# Mutating a minibinder against a phage β-sandwich domain

A β-sandwich poses an awkward chemical problem: its polar backbone, oily side chains and surface charges lie close together, and a binder must compensate for every interaction with water that it displaces. The target here was the LtfC/p132/Gp6 β-sandwich domain-containing protein from unclassified Caudoviricetes, and the binder was a 67-residue miniprotein. All structures and binding changes were computed, not measured.

Target sequence: MKVSRAVTLGRRAGRLNLELETGAQFVDALQLQAGPNDPEGVTEGTPLDWPDGTESWIVVTNKASRAEQRWDSIILQSWMRWQVQSDLVDLVSREAWAELWIKYDGAEPILWAEGPVSWT

Starting binder: MEVIEFNFSKLTEEEFEELIKEAEEEGLSNALISILFHGLLYLKKTGKSPYYYRFVFNNSKIFISFR

Co-folded model of the target and the binder:
Amino acid sequence: MKVSRAVTLGRRAGRLNLELETGAQFVDALQLQAGPNDPEGVTEGTPLDWPDGTESWIVVTNKASRAEQRWDSIILQSWMRWQVQSDLVDLVSREAWAELWIKYDGAEPILWAEGPVSWT
Amino acid sequence: MEVIEFNFSKLTEEEFEELIKEAEEEGLSNALISILFHGLLYLKKTGKSPYYYRFVFNNSKIFISFR
């Protein structure tokens, strides 16, 4: 079995905690990198491009009002980045739920992780 | 900073497609499904099957656990 059924991931979307700060922008990023033992000799930690047409976004839903925002990432080469202005961040309620979505070209969107917003 | 790693054996396009179908039918992890799609698209574009992915979160605002 090349990809073991002993999956290292859980049975559904991962658990997300999205940390926000009143009066501040939300800024974060992630990078795709090569792992160890690449048989083609790509060095571990080498940045890898996201596939063309990949999209990712965060949906934040206020619990009481049900108001919803969508925060798109900008995907460039190996990077997936968010920058959300503070006036939008400040509309998120203290009891909000966040979802992190990814979509590969030609596929249906996939919910990567979901969970609460926390505030600093 | 959070680093999330995934690894596979070397797979063919057909094997990726089979695993995606199986994962969807069994209701398995959405993260696994997304990684399998990513691997399939990478294989189609480059002719190479990645054995390991690493997602490196650059800052402390997005925290993910796949448990």
């Amino acid at each position: 079995m090349k990809v073991s059924r002993a999956v290292t991931l859980g049975r559904r979307a991962g658990r997300l905690n999205l940390e926000l700060e009143t009066g501040a922008q939300f800024v974060d990023a992630l990078q795709l990198q090569a792992g160890p033992n690449d048989p083609e000799g790509v060095t571990e930690g080498t940045p890898l491009d996201w596939p063309d047409g990949t999209e990712s976004w965060i949906v934040v839903t206020n619990k009481a009002s049900r108001a919803e925002q969508r925060w798109d990432s900008i995907i460039l080469q190996s990077w997936m980045r968010w920058q959300v202005q503070s006036d939008l961040v400040d509309l998120v309620s203290r009891e909000a739920w966040a979802e992190l979505w990814i979509k590969y070209d030609g596929a249906e969107p996939i919910l990567w992780a979901e969970g609460p917003v926390s505030w600093t | 900073m959070e680093v999330i790693e995934f690894n596979f054996s070397k797979l063919t396009e057909e094997e990726f497609e089979e695993l995606i179908k199986e994962a969807e039918e069994e209701g398995l992890s959405n993260a696994l499904i997304s990684i399998l799609f990513h691997g399939l698209l990478y294989l189609k574009k480059t002719g190479k099957s990645p054995y390991y992915y690493r997602f490196v979160f650059n800052n402390s605002k997005i925290f993910i656990s796949f448990r």

Each variant was made from the best design so far, the baseline, and compared with it. Mutations always refer to the binder.

## L19F

L19F was predicted to leave binding about as it was, so the baseline stayed. In the binder's first helix, leucine had rested against target V3, whereas phenylalanine reached target M1. Trading one nonpolar contact for another apparently gained little.

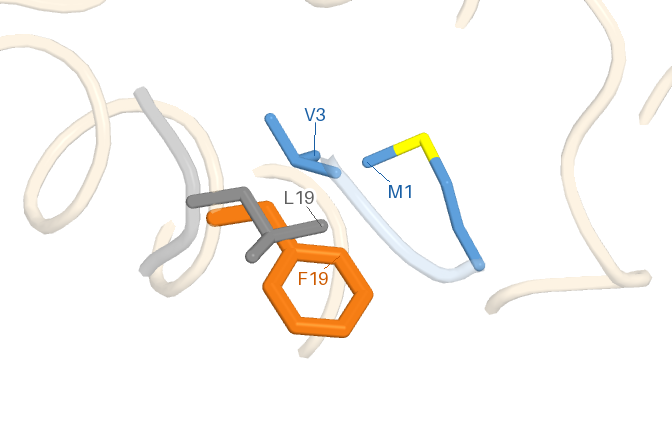
L19F near target M1 and V3, with the old side chain gray, the new one orange and target residues blue. Throughout, dashed lines are the polar contacts of just the one model drawn; the discussion ignores those that don't recur across predictions.

## F66M

The predicted binding verdict on F66M was worse, and it was dropped. Near the binder's C-terminus, F66 had packed against target G14 and W112. Methionine yielded no reliable pose, suggesting that a flexible chain was a poor substitute for a flat, rigid ring.

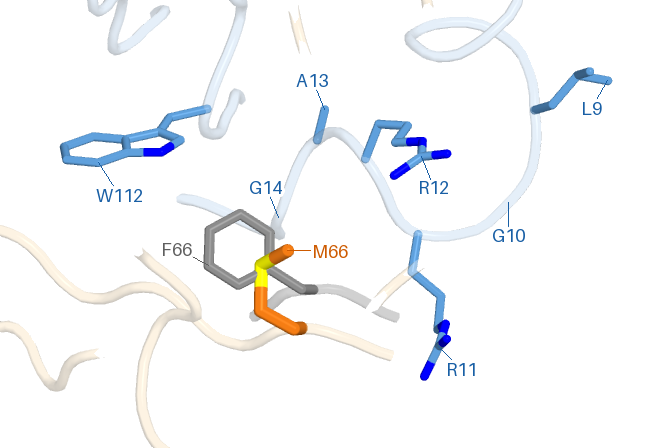
F66M with target residues L9 through G14 and W112.

## H38T

Against the baseline, H38T showed a predicted gain in affinity and was kept. Histidine, in the second helix, had contacted target L32, W50, P51 and Y104. Threonine retained the packing on target L32 and a hydrogen bond to Y104. Elsewhere, binder K10 gained a salt bridge with target E40, and binder Y42 met target L48. The smaller side chain may have let the helix settle more favorably.

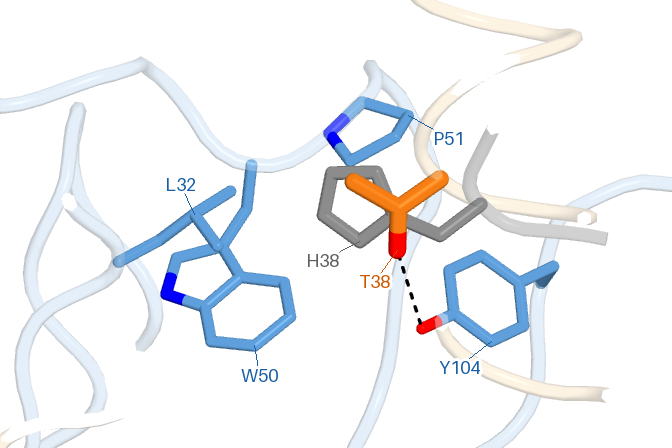
H38T among target L32, W50, P51 and Y104.

## K45E

K45E raised predicted affinity and joined the baseline. This second-helix lysine had formed a salt bridge with target D52. Glutamate instead packed against target P51 and D52 and hydrogen-bonded to the D52 backbone, while binder L19 lost touch with target V3. The new interactions may have outweighed both the lost bridge and the proximity of like charges, although charge alone would have suggested the opposite result.

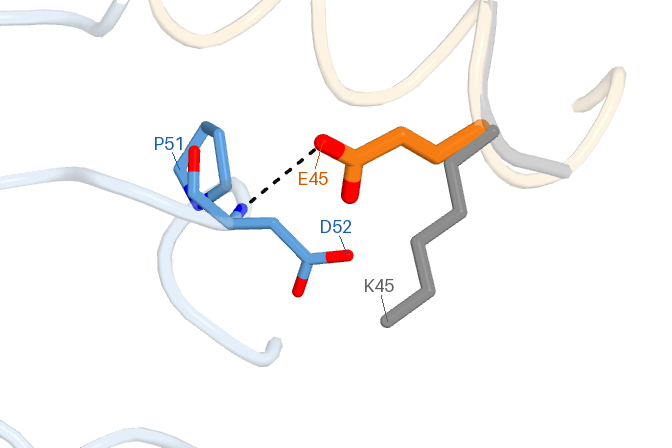
K45E beside target P51 and D52.

## N30Q/I33F/T38N

The N30Q/I33F/T38N form was modelled to grip far less tightly, had no dependable pose and was discarded. All three sites lay in the second helix. N30 had packed on target R12, I110 and L111, with hydrogen bonds to the R12 and L111 backbones. I33 had only grazed target I110, and T38 had bonded to target Y104. Larger side chains may have crowded this face, but no single mutation could be blamed.

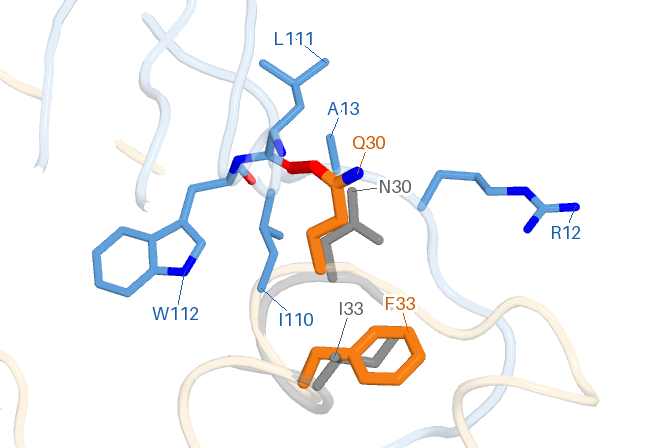
N30Q and I33F near target R12, A13, I110, L111 and W112.

## K61V

K61V was predicted to reduce affinity sharply and was not kept. Just before the binder's third strand, K61 had paired its backbone with target E19, hydrogen-bonded to D28 and lain against F26 and D28. The valine variant could not be placed with confidence. Lysine's length, and perhaps its positive charge near these acidic residues, probably suited the site better than a short, branched side chain.

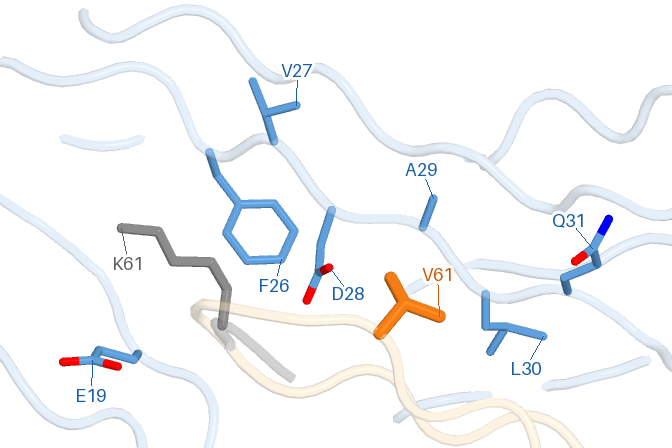
K61V overlaid on the earlier design's pose, near target E19, F26 and D28.

## S34Y

S34Y greatly weakened computed binding and was rejected, with no convincing pose. From the second helix, serine had nestled against target Y104 and W112 and hydrogen-bonded to both. Tyrosine also has a hydroxyl, but carries it beyond a bulky ring that probably could not fit between them.

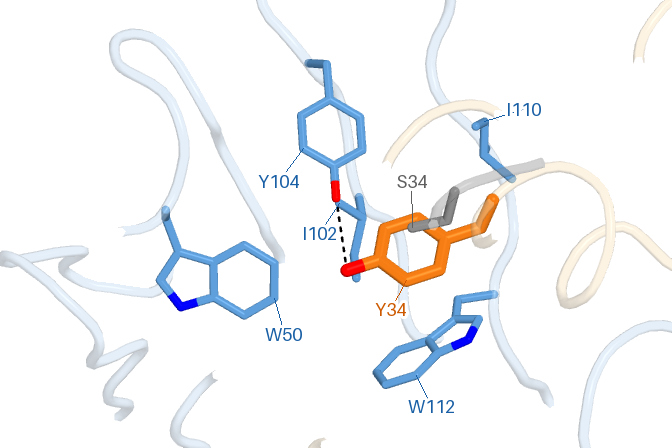
S34Y among target W50, I102, Y104, I110 and W112.

## L32M

For L32M, the predicted verdict was much worse, and the baseline stood. Binder L32, in the second helix, had no persistent target contact in the baseline, yet methionine left the pose uncertain. The contacts did not explain this, though altered packing within the binder was one possibility.

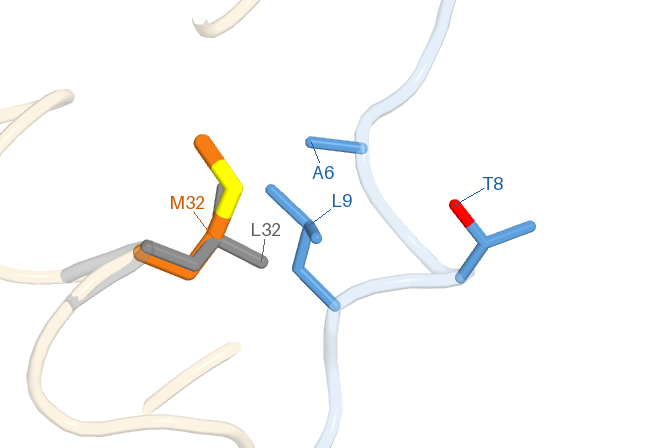
Binder mutation L32M near target A6, T8 and L9.

## E45P/K61A/I64S

Relative to the baseline, E45P/K61A/I64S showed a large predicted loss of affinity, lacked a reliable pose and was dropped. Proline could have distorted the helix that held E45 against target P51 and D52. Alanine removed most of the lysine that had rested on target F26 and D28, and serine put a polar group where third-strand I64 had touched target A113. Any of these could have contributed.

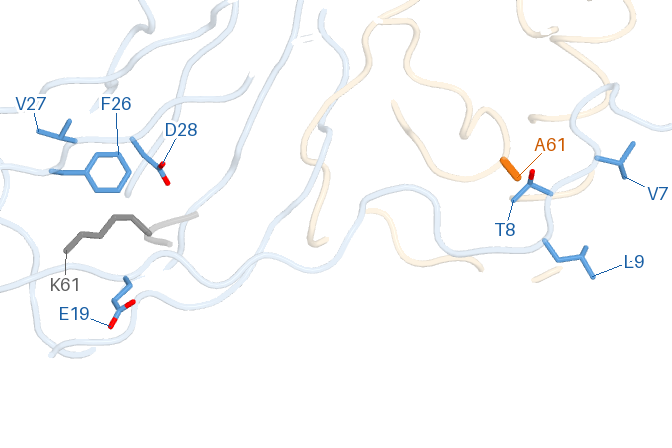
K61A overlaid on the earlier design's pose, with target E19, F26, V27 and D28.

## L41I/E45S/I62R

L41I/E45S/I62R lowered predicted affinity steeply and was set aside without a trustworthy pose. In the second helix, L41 had packed on target P51 and Y104, and E45 had reached the target D52 backbone. In the third strand, I62 had lain against target F26, D28 and W82. Forcing a charged arginine into that largely aromatic site seemed costly, but its effect was not separated from the helix mutations.

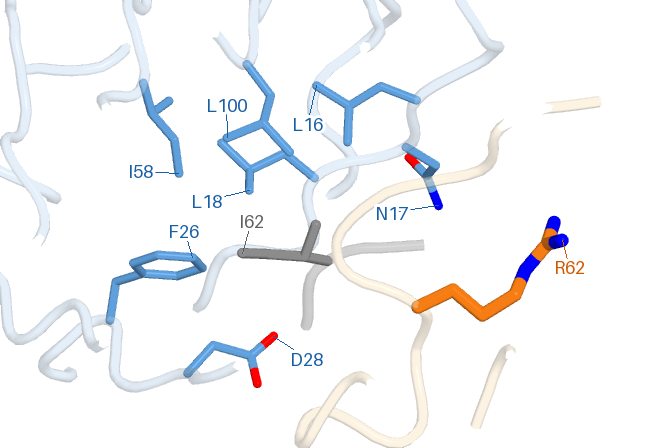
I62R overlaid on the earlier design's pose, near target L16, L18, F26, D28, I58 and L100.

## E5D/F8N/S60N

The E5D/F8N/S60N binder was expected to hold the target far more weakly and was not retained. First-strand E5 had merely brushed target P36, loop residue F8 had no stable target contact, and loop residue S60 had skimmed target E19 and D28. Such light contacts did not account for the loss of a well-defined pose.

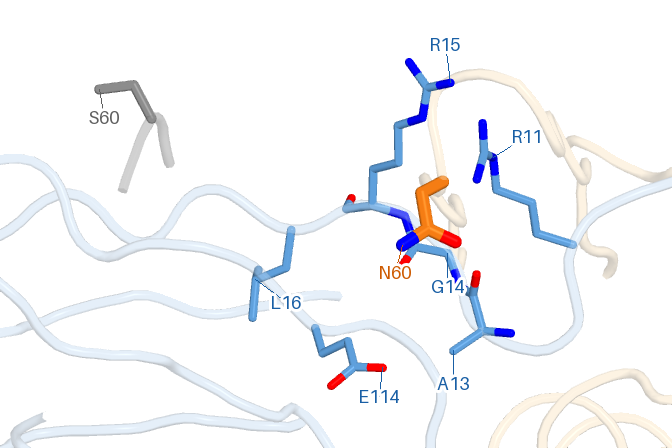
S60N overlaid on the earlier design's pose, with target R11, A13, G14, R15, L16 and E114.

## Y53L

Y53L was predicted to enhance affinity and was carried forward. In the second strand, tyrosine had packed on target L48, whereas leucine only lightly touched target L32, Q33 and L48. Meanwhile, binder T38 gained contact with target P51. Removing the ring may have allowed the neighboring helix to sit closer.

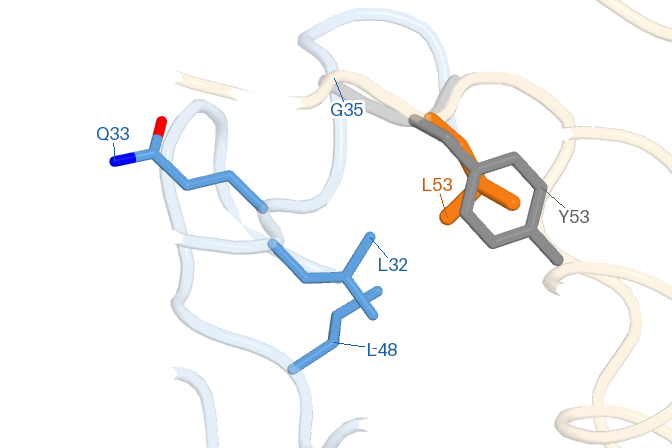
Y53L beside target L32, Q33, G35 and L48.

## F55S/N59F/K61E

F55S/N59F/K61E severely weakened modelled binding, gave no credible pose and was discarded. Serine removed the second-strand ring that had packed on target L32, W50 and W112. Phenylalanine added bulk to a loop where N59 had scarcely met target D28, and glutamate brought negative charge near target E19 and D28. Lost packing and repulsion were both plausible causes, but could not be told apart.

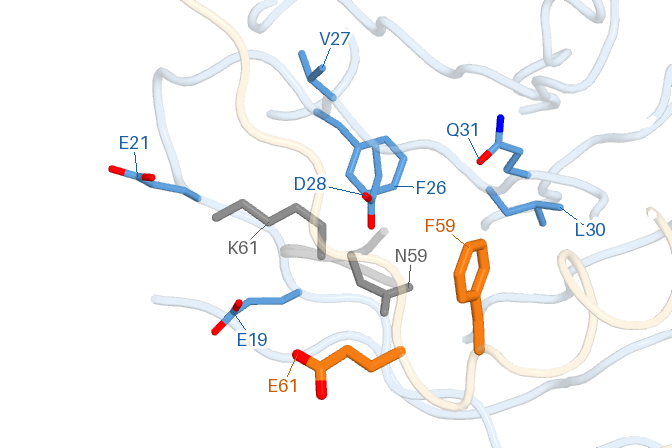
K61E and N59F overlaid on the earlier design's pose, near target E19, E21, F26 and D28.

## S60G

The computed verdict on S60G was far worse, so serine stayed. S60 had made a backbone hydrogen bond to target D28, and the glycine variant had no dependable pose. Since glycine can make the same backbone bonds, extra flexibility in the loop between the second and third strands was a possible explanation.

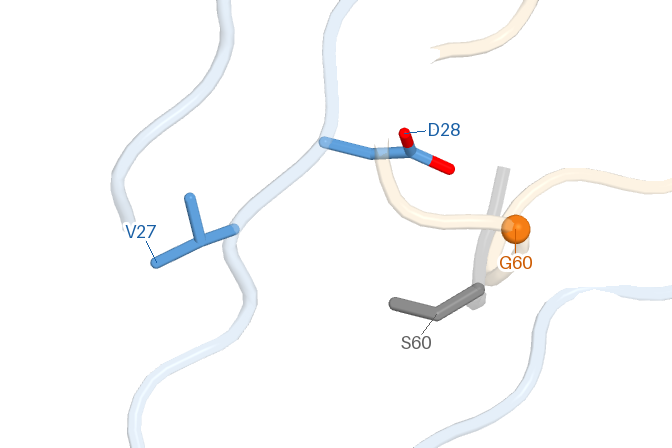
S60G next to target V27 and D28.

## A31I/Y51F/N58P

Compared with the baseline, A31I/Y51F/N58P showed a predicted gain in affinity, and all three mutations were kept. In the second helix, A31 had made no lasting target contact, while isoleucine reached target W112. Loop residue 51 stayed against target P39 without its hydroxyl. Proline at 58 gave up asparagine's backbone pairing with target A29 but packed on target W79.

Binder S29 and F66 also gained contact with target L9, and binder N30 with target A13. Binder T38 stopped packing on target Y104, as did binder F63 on target N17 and E19. Better coverage of the tryptophans may have helped, but the gain belonged to the combination.

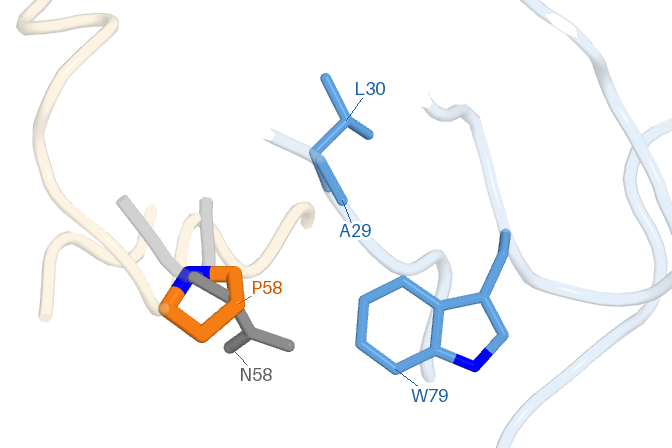
N58P beside target A29, L30 and W79.

## L28E/F63K/S65E

The L28E/F63K/S65E form was predicted to bind much less tightly and was rejected. Loop residue 28 remained a marginal contact near target R12. Third-strand residues 63 and 65 kept their backbone pairing with target N17 and R15, and K63 even formed a salt bridge with target E19.

However, binder S29 and F66 lost target L9, and binder R67 came close to the like-charged target R15. These changes may have outweighed the bridge and the added packing of binder T38 on target Y104 and binder Y52 on target A34.

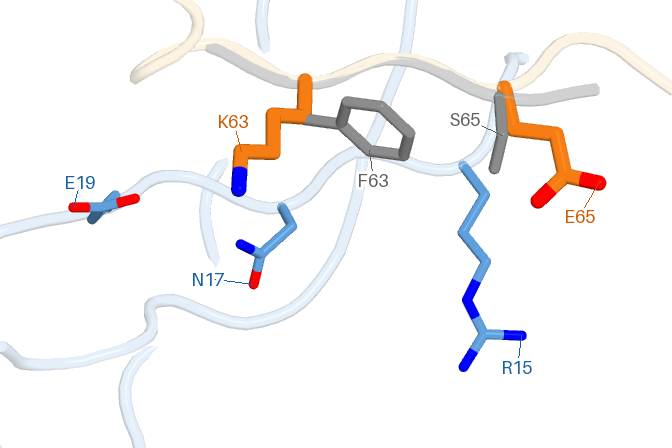
F63K and S65E alongside target R15, N17 and E19.

## E5D

E5D alone was predicted to reduce affinity and was not adopted. This first-strand glutamate had no steady target contact, and aspartate only grazed target G35 and P36. Binder R54 gained packing on target E44, but binder S29 and F66 lost target L9, and binder N30 lost target A13. The effect seemed indirect, perhaps reflecting aspartate's poor fit in β-strands.

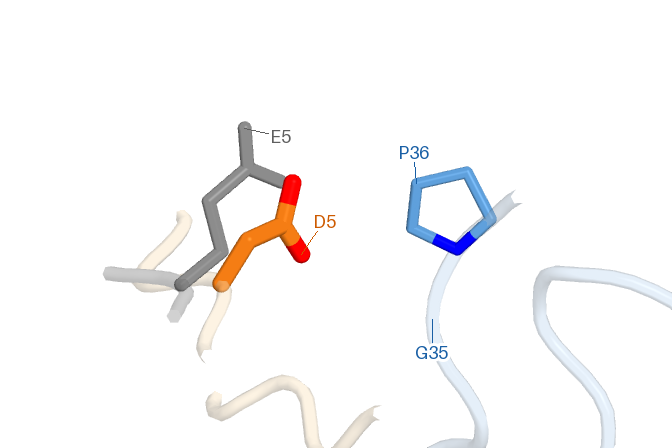
E5D near target G35 and P36.

## The final design and what the predictions favored

The best design carried A31I/H38T/K45E/Y51F/Y53L/N58P. It had a confidently modelled interface and was predicted to bind far better than the starting binder.

Final binder: MEVIEFNFSKLTEEEFEELIKEAEEEGLSNILISILFTGLLYLKETGKSPFYLRFVFPNSKIFISFR

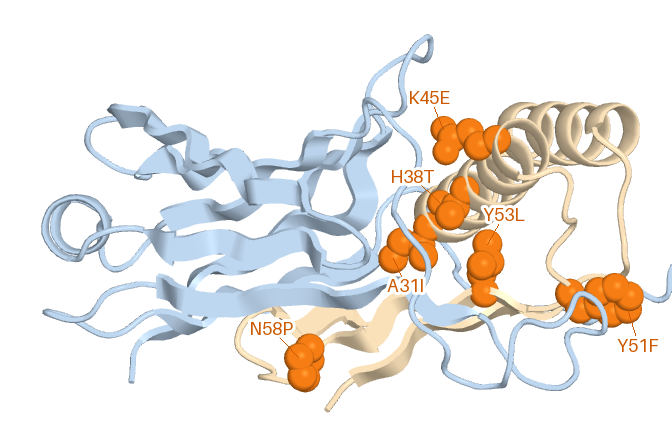
The final complex, with the target pale blue, the binder pale orange and side chains that differ from the start as orange spheres.

The predictions favored a binder that paired backbones with the target's strands while covering its aromatic residues. Binder Y52, R54 and V56 paired with target G35, Q33 and Q31, and binder K61, F63 and S65 with target E19, N17 and R15. Nonpolar packing came from binder F55 on target L32, W50 and W112, I62 on F26 and W82, and F37 and L41 around Y104. Binder I31 and P58 added cover for target W112 and W79, although neither was tested alone.

Around target Y104, the model preferred small hydroxyl-bearing side chains at binder positions 34 and 38. It also favored glutamate over lysine at 45, leucine over tyrosine at 53, and retaining E5, L32, S60, K61 and F66. Changes to avoid included bulk at 34, glycine at 60, valine at 61, methionine at 32 or 66, and aspartate at 5. Variants that added charges to the third strand also fared poorly, always alongside other mutations, and a new salt bridge did not guarantee better predicted binding.